# Fitting a nanobody to PYR1

How does a binder cover an oily patch without stranding the polar groups around it? That is the problem posed by this site on PYR1, an abscisic acid receptor from Arabidopsis thaliana, where hydrophobic side chains lie among charged residues and exposed loop backbone.

The target sequence: MPSELTPEERSELKNSIAEFHTYQLDPGSCSSLHAQRIHAPPELVWSIVRRFDKPQTYKHFIKSCSVEQNFEMRVGCTRDVIVISGLPANTSTERLDILDDERRVTGFSIIGGEHRLTNYKSVTTVHRFEKENRIWTVVLESYVVDMPEGNSEDDTRMFADTVVKLNLQKLATVAEAMARNSGDGSGSQVT

The starting nanobody: EVQLVESGGGLVQPGGSLTLSCAASGFTSSDDLMAWYRQAPGKKRELVAAIIGASNVVYMDSVKGRFTISRDNAKNSVYLQMNSLRAEDTAVYYCARLVGVPQMFLSWGQGTLVTVSS

This is the structural model for those sequences.
Amino acid sequence: MPSELTPEERSELKNSIAEFHTYQLDPGSCSSLHAQRIHAPPELVWSIVRRFDKPQTYKHFIKSCSVEQNFEMRVGCTRDVIVISGLPANTSTERLDILDDERRVTGFSIIGGEHRLTNYKSVTTVHRFEKENRIWTVVLESYVVDMPEGNSEDDTRMFADTVVKLNLQKLATVAEAMARNSGDGSGSQVT
Amino acid sequence: EVQLVESGGGLVQPGGSLTLSCAASGFTSSDDLMAWYRQAPGKKRELVAAIIGASNVVYMDSVKGRFTISRDNAKNSVYLQMNSLRAEDTAVYYCARLVGVPQMFLSWGQGTLVTVSS
Repeated sequence: MPSELTPEERSELKNSIAEFHTYQLDPGSCSSLHAQRIHAPPELVWSIVRRFDKPQTYKHFIKSCSVEQNFEMRVGCTRDVIVISGLPANTSTERLDILDDERRVTGFSIIGGEHRLTNYKSVTTVHRFEKENRIWTVVLESYVVDMPEGNSEDDTRMFADTVVKLNLQKLATVAEAMARNSGDGSGSQVT
Repeated sequence: EVQLVESGGGLVQPGGSLTLSCAASGFTSSDDLMAWYRQAPGKKRELVAAIIGASNVVYMDSVKGRFTISRDNAKNSVYLQMNSLRAEDTAVYYCARLVGVPQMFLSWGQGTLVTVSS
């Protein structure tokens, strides 16, 4: 259970966590769940997160992302990511597993590349909250991954958790900046 | 072999300041991802701040504006300047390098204790 959520937020998210963020773990795998509160409308946040072909808009560490010619964003499509130098991975090939615009659920798997994240699978959900004319968003992101040979569960979890937390924090920064600028002609990142 | 040695921890009053240092050896890349983590008693180790290369810095929201991470590549060292310290900052602070292929894990130092108490 992410510790940054209020009791009310945790109560509202309980069913979504059970449905989308609960894993049956094989021996030698680990999982984690993270939450990020974002002071922006969920429609805006979803418009960023759903862009499987543009992860660089809200994720750290991406040098480039390419997709095939005549790309269609649909389940089964792939992206090829080149990571900035100095990180523990160089390349990543990733497949879109879930894209549900009505429920605001997306998910992907890492299926190849030069790294040791074996069988990495991730799910992200975007949730609306509203109280007293204030609208905000909570993003949930979970993953499951095999532990590399020679590594402990704690090291694997700490590595993946660091990347996920940093990227969720950047998503919040980008989305909140876009929410402040809506109507100023800065919508090219959204559209 | 990578070695990371933290120093600069101690006892400080709330509102005080400390500078933590992490001396690195066994690698010479100035582009590595280096980070500070902390672990309070009975809690999981958590990210505090990270630096990639010379200028890409990120902070946990609870320390933004109070803590500054930096590096000095000539001394192969990473620093954490901690200002406006609070009781909840009490923890063992660890320097870490995120290690890639082939091992893909964090290399850790031994930690340095920071106690914020009146």

Every structure and binding outcome here is a computed prediction, not a measurement. Numbering runs sequentially along each chain, and CDR1, CDR2 and CDR3 are the nanobody's binding loops. Residues belong to the binder unless assigned to the target. Each mutant is built on the baseline, the best design so far.

## 1. Positions 33, 105 and 106

Is the nanobody a worse binder with glutamine in place of Leu33, serine in place of Phe105 and aspartate in place of Leu106? No, it is predicted to bind far better, and becomes the baseline.

In CDR1, Gln33 gives up the target's Phe61, keeps its Leu87 and hydrogen-bonds to its Ser85 backbone. In CDR3, positions 105 and 106 release the target's Asp155 and Met158. The hydrogen bond may help, but the pose shifts and no single substitution can take credit.

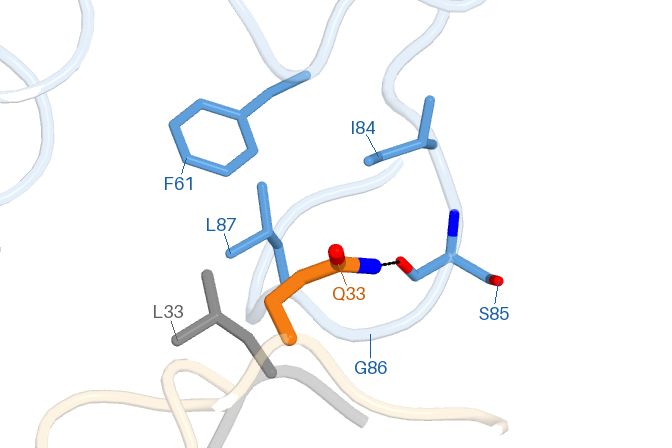
Glutamine (orange) in place of Leu33 (gray), with target Phe61, Ser85 and Leu87 (blue). Only one of the repeated predictions is pictured each time, with dashes for its possible hydrogen bonds; the text counts only contacts that most of the models share.

## 2. Positions 50 and 98

Would a mutant with methionine in place of Ala50 and threonine in place of Leu98 outcompete the baseline? No, it is expected to lose by a wide margin.

In the baseline, Ala50 rests against the target's Leu166 and Leu98 against its Phe61. Methionine may crowd one spot while threonine underfills the other, but the mutant cannot be placed reliably enough to tell.

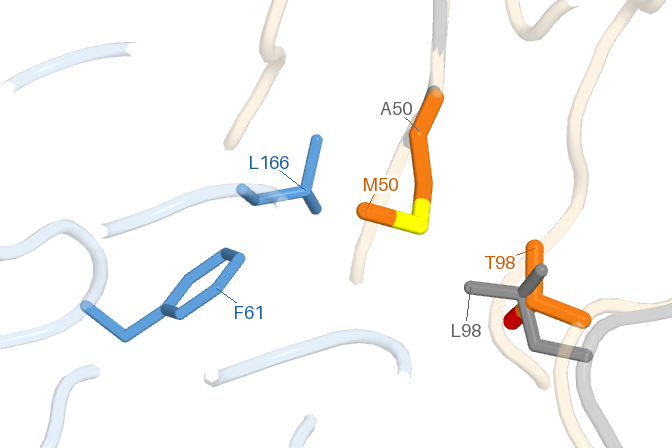
Methionine at 50 and threonine at 98, with target Phe61 and Leu166.

## 3. Positions 33, 58 and 99

What should we expect from isoleucine in place of Gln33, alanine in place of Val58 and threonine in place of Val99? Predicted binding is greatly impaired.

Ile33 trades a hydrogen bond for packing against the target's Phe61, Ile84 and Ser85. Ala58 no longer reaches the target's Gln169, and position 99 moves from its Gly86 to its Leu87. Framework Tyr37 also loses a hydrogen bond to the target's Thr162, so the cost may be widely spread.

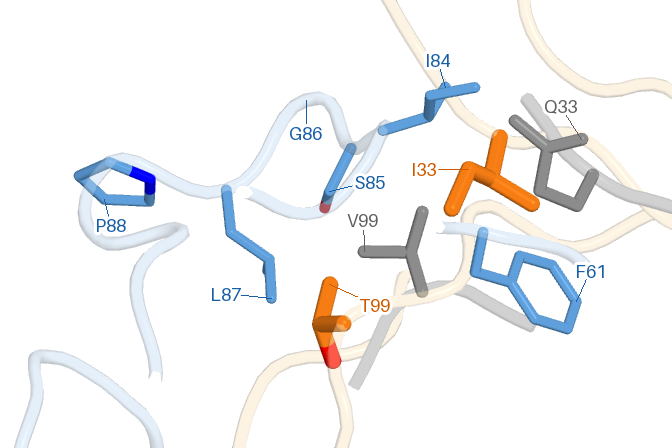
Isoleucine at 33 and threonine at 99, with target Phe61, Ile84 and Leu87.

## 4. Positions 33, 98 and 102

What is the effect of tyrosine in place of both Gln33 and Leu98, with asparagine in place of Pro102? Strongly negative, by prediction.

Two bulky rings may not fit where Gln33 and Leu98 meet the target's Ser85 and Phe61, while Pro102 has little contact to lose. With no trustworthy pose for the mutant, this remains conjecture.

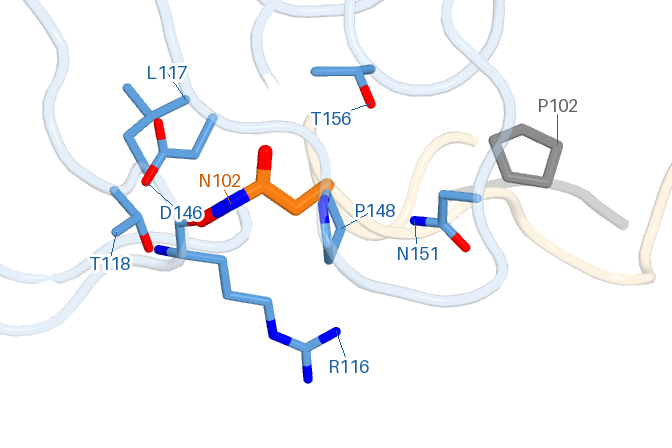
Asparagine in place of Pro102, with target Arg116, Leu117 and Asn151.

## 5. Positions 105 and 106

Are phenylalanine in place of Ser105 and isoleucine in place of Asp106 likely to make the binder stickier? Yes, slightly, in the prediction, and both carry forward.

Neither polar residue holds a steady contact, whereas Ile106 lies against the target's Met158 and Phe159, and Phe105 grazes the latter. Covering this oily helix face plausibly helps, though the pose shifts and Gln33 loses its hydrogen bond.

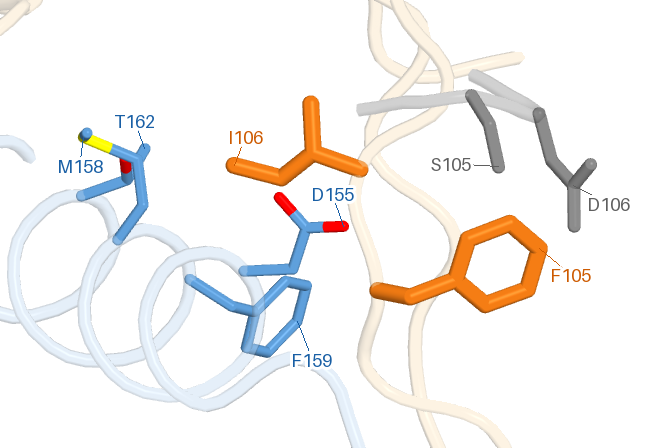
Phenylalanine at 105 and isoleucine at 106, with target Met158 and Phe159.

## 6. Positions 31 and 102

Does binding suffer with tyrosine in place of Asp31 and leucine in place of Pro102? Yes, it is computed to be worse.

Tyr31 finds the target's Ile84 and Ser85. Where proline only brushes the surface, Leu102 settles among target residues including Val83 and His115, and forms a backbone hydrogen bond with its Arg116. The pose shifts, however, parting Leu47 from the target's Leu166 and breaking Asn56's hydrogen bond to its His60. Added contacts need not mean a net gain.

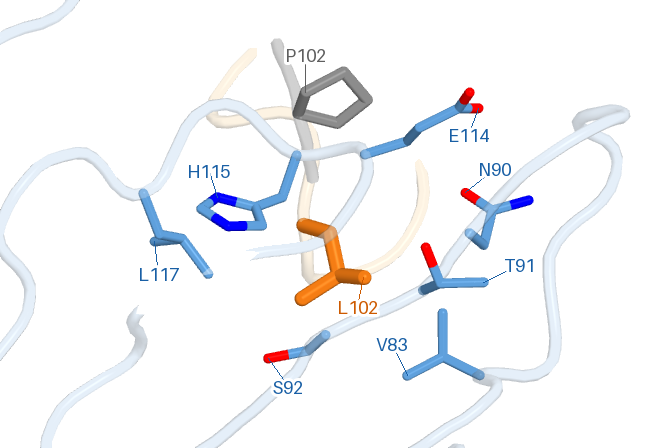
Leucine in place of Pro102, with target Val83, Asn90 and His115.

## 7. Positions 31 and 52

Would tyrosine in place of Asp31 and valine in place of Ile52 let a mutant beat the baseline? No, it is predicted to lose.

Tyr31 again reaches the target's Ile84 loop, but the shorter Val52 in CDR2 loses the target's Phe61, and Val101 lets go of its Asn90. These losses may outweigh the new packing.

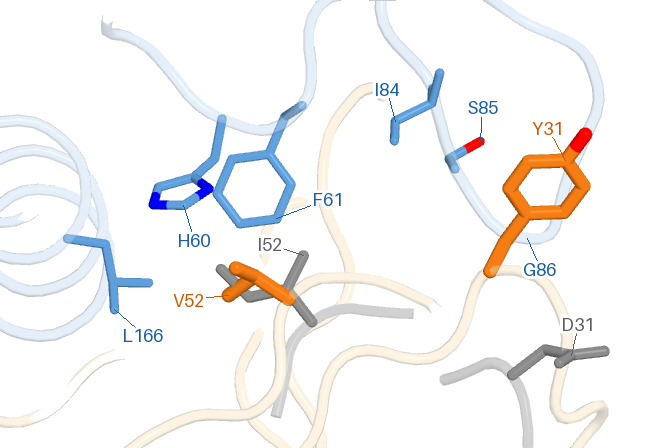
Tyrosine at 31 and valine at 52, with target His60, Phe61 and Ile84.

## 8. Positions 33, 103 and 105

How should binding respond to leucine in place of Gln33, lysine in place of Gln103 and tyrosine in place of Phe105? It is expected to weaken sharply.

Leu33 adds packing on the target's Thr162 and Leu166, but Leu47 loses both as the pose shifts. Tyr105 hydrogen-bonds to the target's Arg116, while position 103 exchanges its backbone hydrogen bond to that arginine for a nearby positive charge. Repulsion is one plausible contributor.

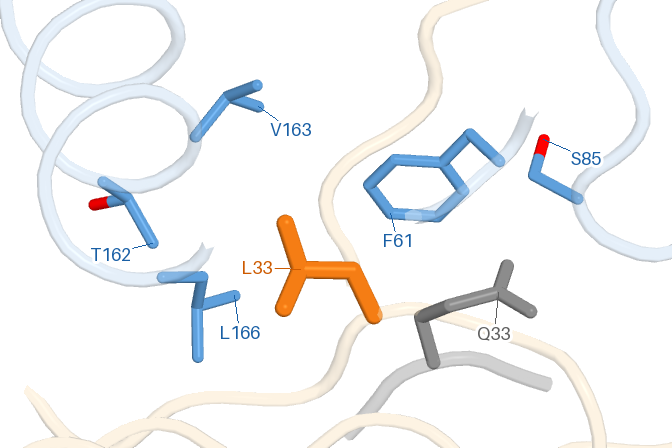
Leucine in place of Gln33, with target Phe61, Thr162 and Leu166.

## 9. Positions 31, 33 and 102

Is the binder stickier with tyrosine in place of Asp31, isoleucine in place of Gln33 and leucine in place of Pro102? Yes, modelled binding improves, and this becomes the baseline.

Tyr31 and Leu102 make much the same contacts as in mutant 6, which differs only at position 33. Isoleucine therefore tips the balance, perhaps by bridging the target's hydrophobic Phe61 and Leu166 in the shifted pose, where glutamine reaches only the first. Context matters, since mutant 3 also carries Ile33.

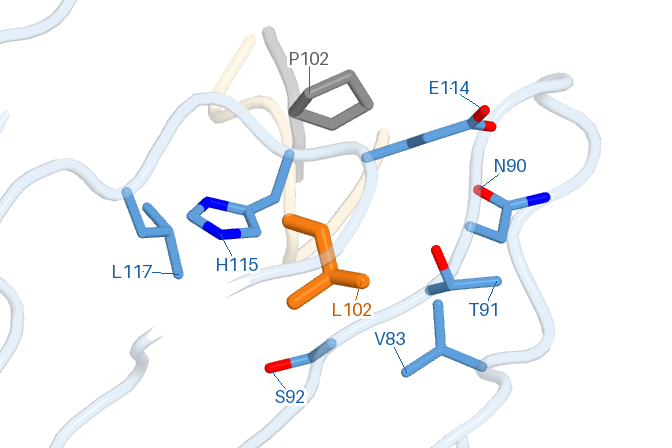
Leucine in place of Pro102, with target Val83, Thr91, Ser92 and His115.

## 10. Positions 31, 57 and 105

What effect comes from phenylalanine in place of Tyr31, threonine in place of Val57 and arginine in place of Phe105? The prediction is neutral, so the baseline stays.

Phe31 keeps the target's Ile84 and Ser85, suggesting that the hydroxyl is dispensable. Position 57 stays peripheral, and position 105 leaves the target's Leu87 and Arg116 without evident net cost.

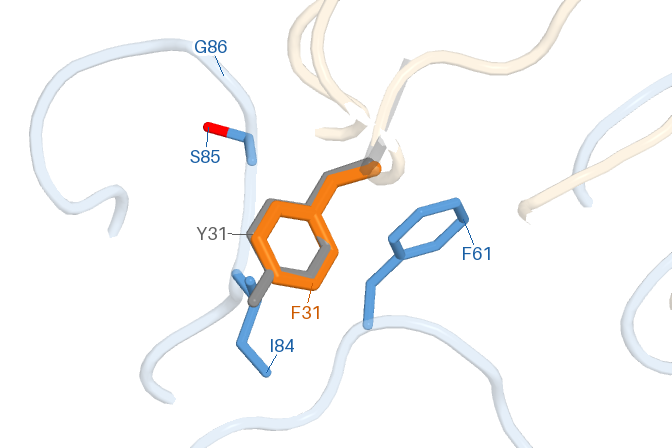
Phenylalanine in place of Tyr31, with target Ile84 and Ser85.

## 11. Positions 100 and 105

What is the outlook for isoleucine in place of Gly100 and tyrosine in place of Phe105? Binding is predicted to be impaired.

Glycine hardly meets the target, whereas Ile100 presses on its Phe61, Ile84 and Ser85. Neighbouring Val101 loses the target's Val83, and both Val99 and Tyr105 lose its Leu87. The added bulk may unseat CDR3.

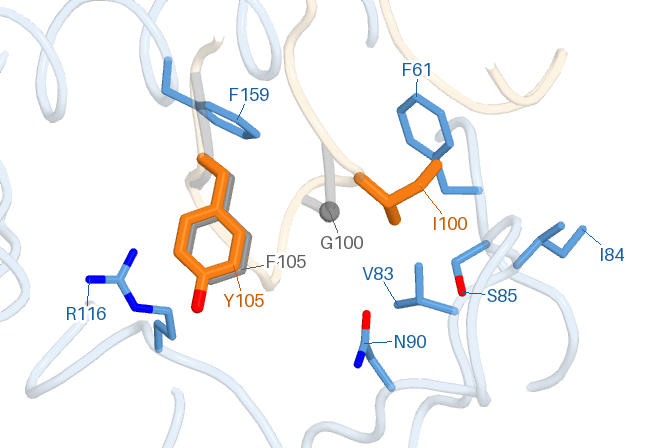
Isoleucine at 100 and tyrosine at 105, with target Phe61, Ile84 and Arg116.

## 12. Positions 57, 98 and 104

Would a mutant with asparagine in place of Val57, tyrosine in place of Leu98 and threonine in place of Met104 outcompete the baseline? No, it is computed to fall far behind.

Asn57 remains marginal, and Tyr98 adds hydrogen bonds to the target's Thr162 and Met158 backbone. Thr104, however, loses methionine's contacts with the target's Pro148, Asn151, Thr156 and Ala160. An underfilled pocket is a reasonable suspect, as is the larger residue at 98.

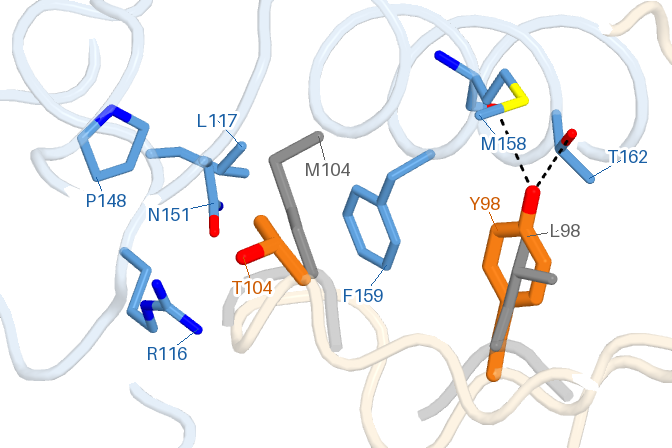
Tyrosine at 98 and threonine at 104, with target Pro148, Phe159 and Thr162.

## 13. Positions 100, 101 and 102

What should follow from arginine in place of Gly100 and alanine in place of both Val101 and Leu102? Weaker binding is expected.

Arg100 takes over Val101's contacts with the target's Phe61 and Val83, while Ala101 moves to its Leu87 and Asn90. Ala102 touches only the target's Glu114, losing leucine's broad packing and backbone hydrogen bond. The rearranged loop probably fills the site less well.

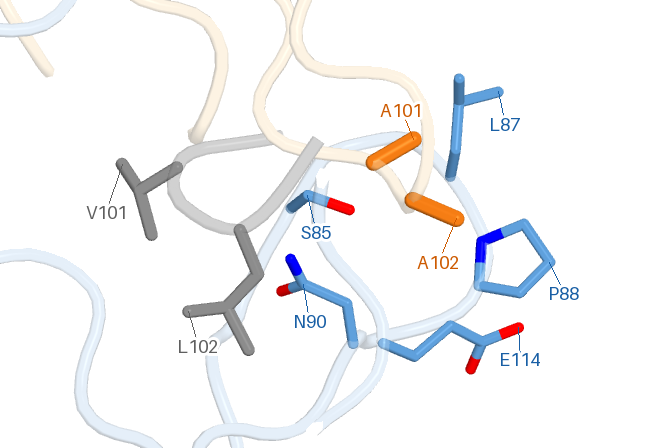
Alanines at 101 and 102, with target Leu87, Asn90 and Glu114.

## 14. Positions 31 and 105

What is the predicted effect of phenylalanine in place of Tyr31 and tyrosine in place of Phe105? Neutral, and neither is kept.

The ring at 31 still meets the target's Ile84, and that at 105 its Leu87 and Arg116. Tolerance of Tyr105 here points toward Ile100 as the trouble in mutant 11.

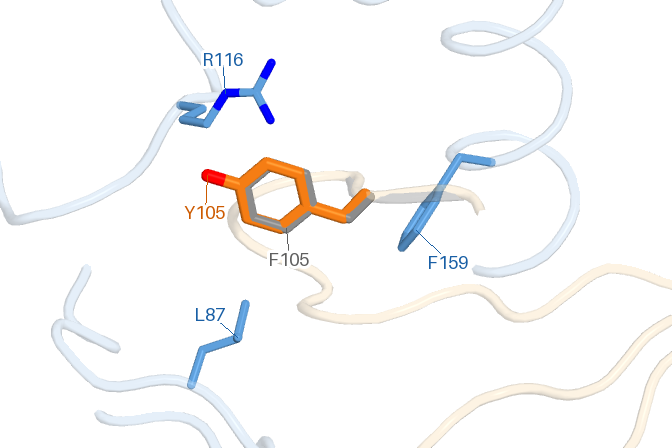
Tyrosine in place of Phe105, with target Leu87, Arg116 and Phe159.

## 15. Positions 52, 99 and 105

Do valine in place of Ile52, alanine in place of Val99 and leucine in place of Phe105 make the binder stickier? No, predicted binding is about unchanged, and the baseline stands.

Unlike in mutant 7, Val52 retains the target's Phe61 alongside its His60 and Leu166, which may explain the tolerance. Ala99 only skims the target's Leu87, but Leu105 still covers it.

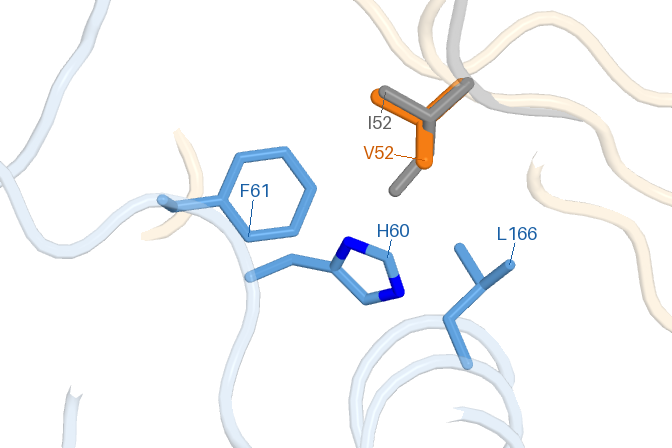
Valine in place of Ile52, with target His60, Phe61 and Leu166.

## What PYR1 wants from a binder

The best design is mutant 9, predicted to bind far better than the start, from which it differs by Tyr31, Ile33, Leu102 and Ile106.

Its sequence: EVQLVESGGGLVQPGGSLTLSCAASGFTSSYDIMAWYRQAPGKKRELVAAIIGASNVVYMDSVKGRFTISRDNAKNSVYLQMNSLRAEDTAVYYCARLVGVLQMFISWGQGTLVTVSS

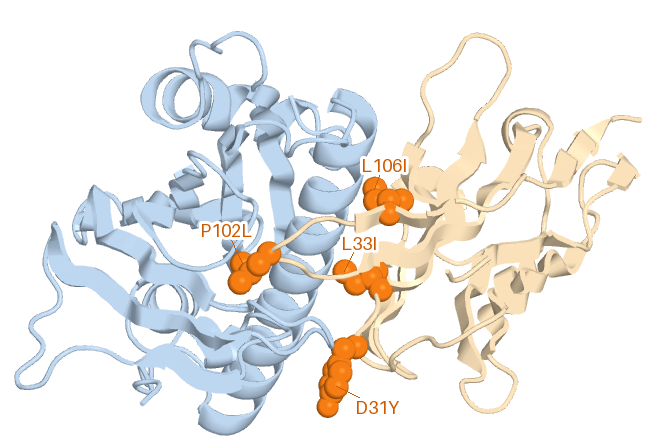
The final complex, with the target pale blue, the binder pale orange and side chains changed from the start as orange spheres.

The predictions favor a hydrophobic CDR3: Val101 against the target's Phe61 and Val83, Leu102 pairing its backbone with the target's Arg116, and Leu98, the long Met104 and Ile106 around the target's Phe159. In that setting they favor isoleucine at 33 and a branched aliphatic residue at 52, both spanning the target's Phe61 and Leu166, with an aromatic ring at 31 on its Ile84. Framework Tyr37 and Trp108 supply hydrogen bonds to the target's Thr162 and Asp155.

Position 105 accepts varied side chains. The features to avoid, each seen only alongside other substitutions, are bulk at 50 or 100, polar replacements for Leu98, lysine at 103, and shortened side chains at 101, 102 or 104.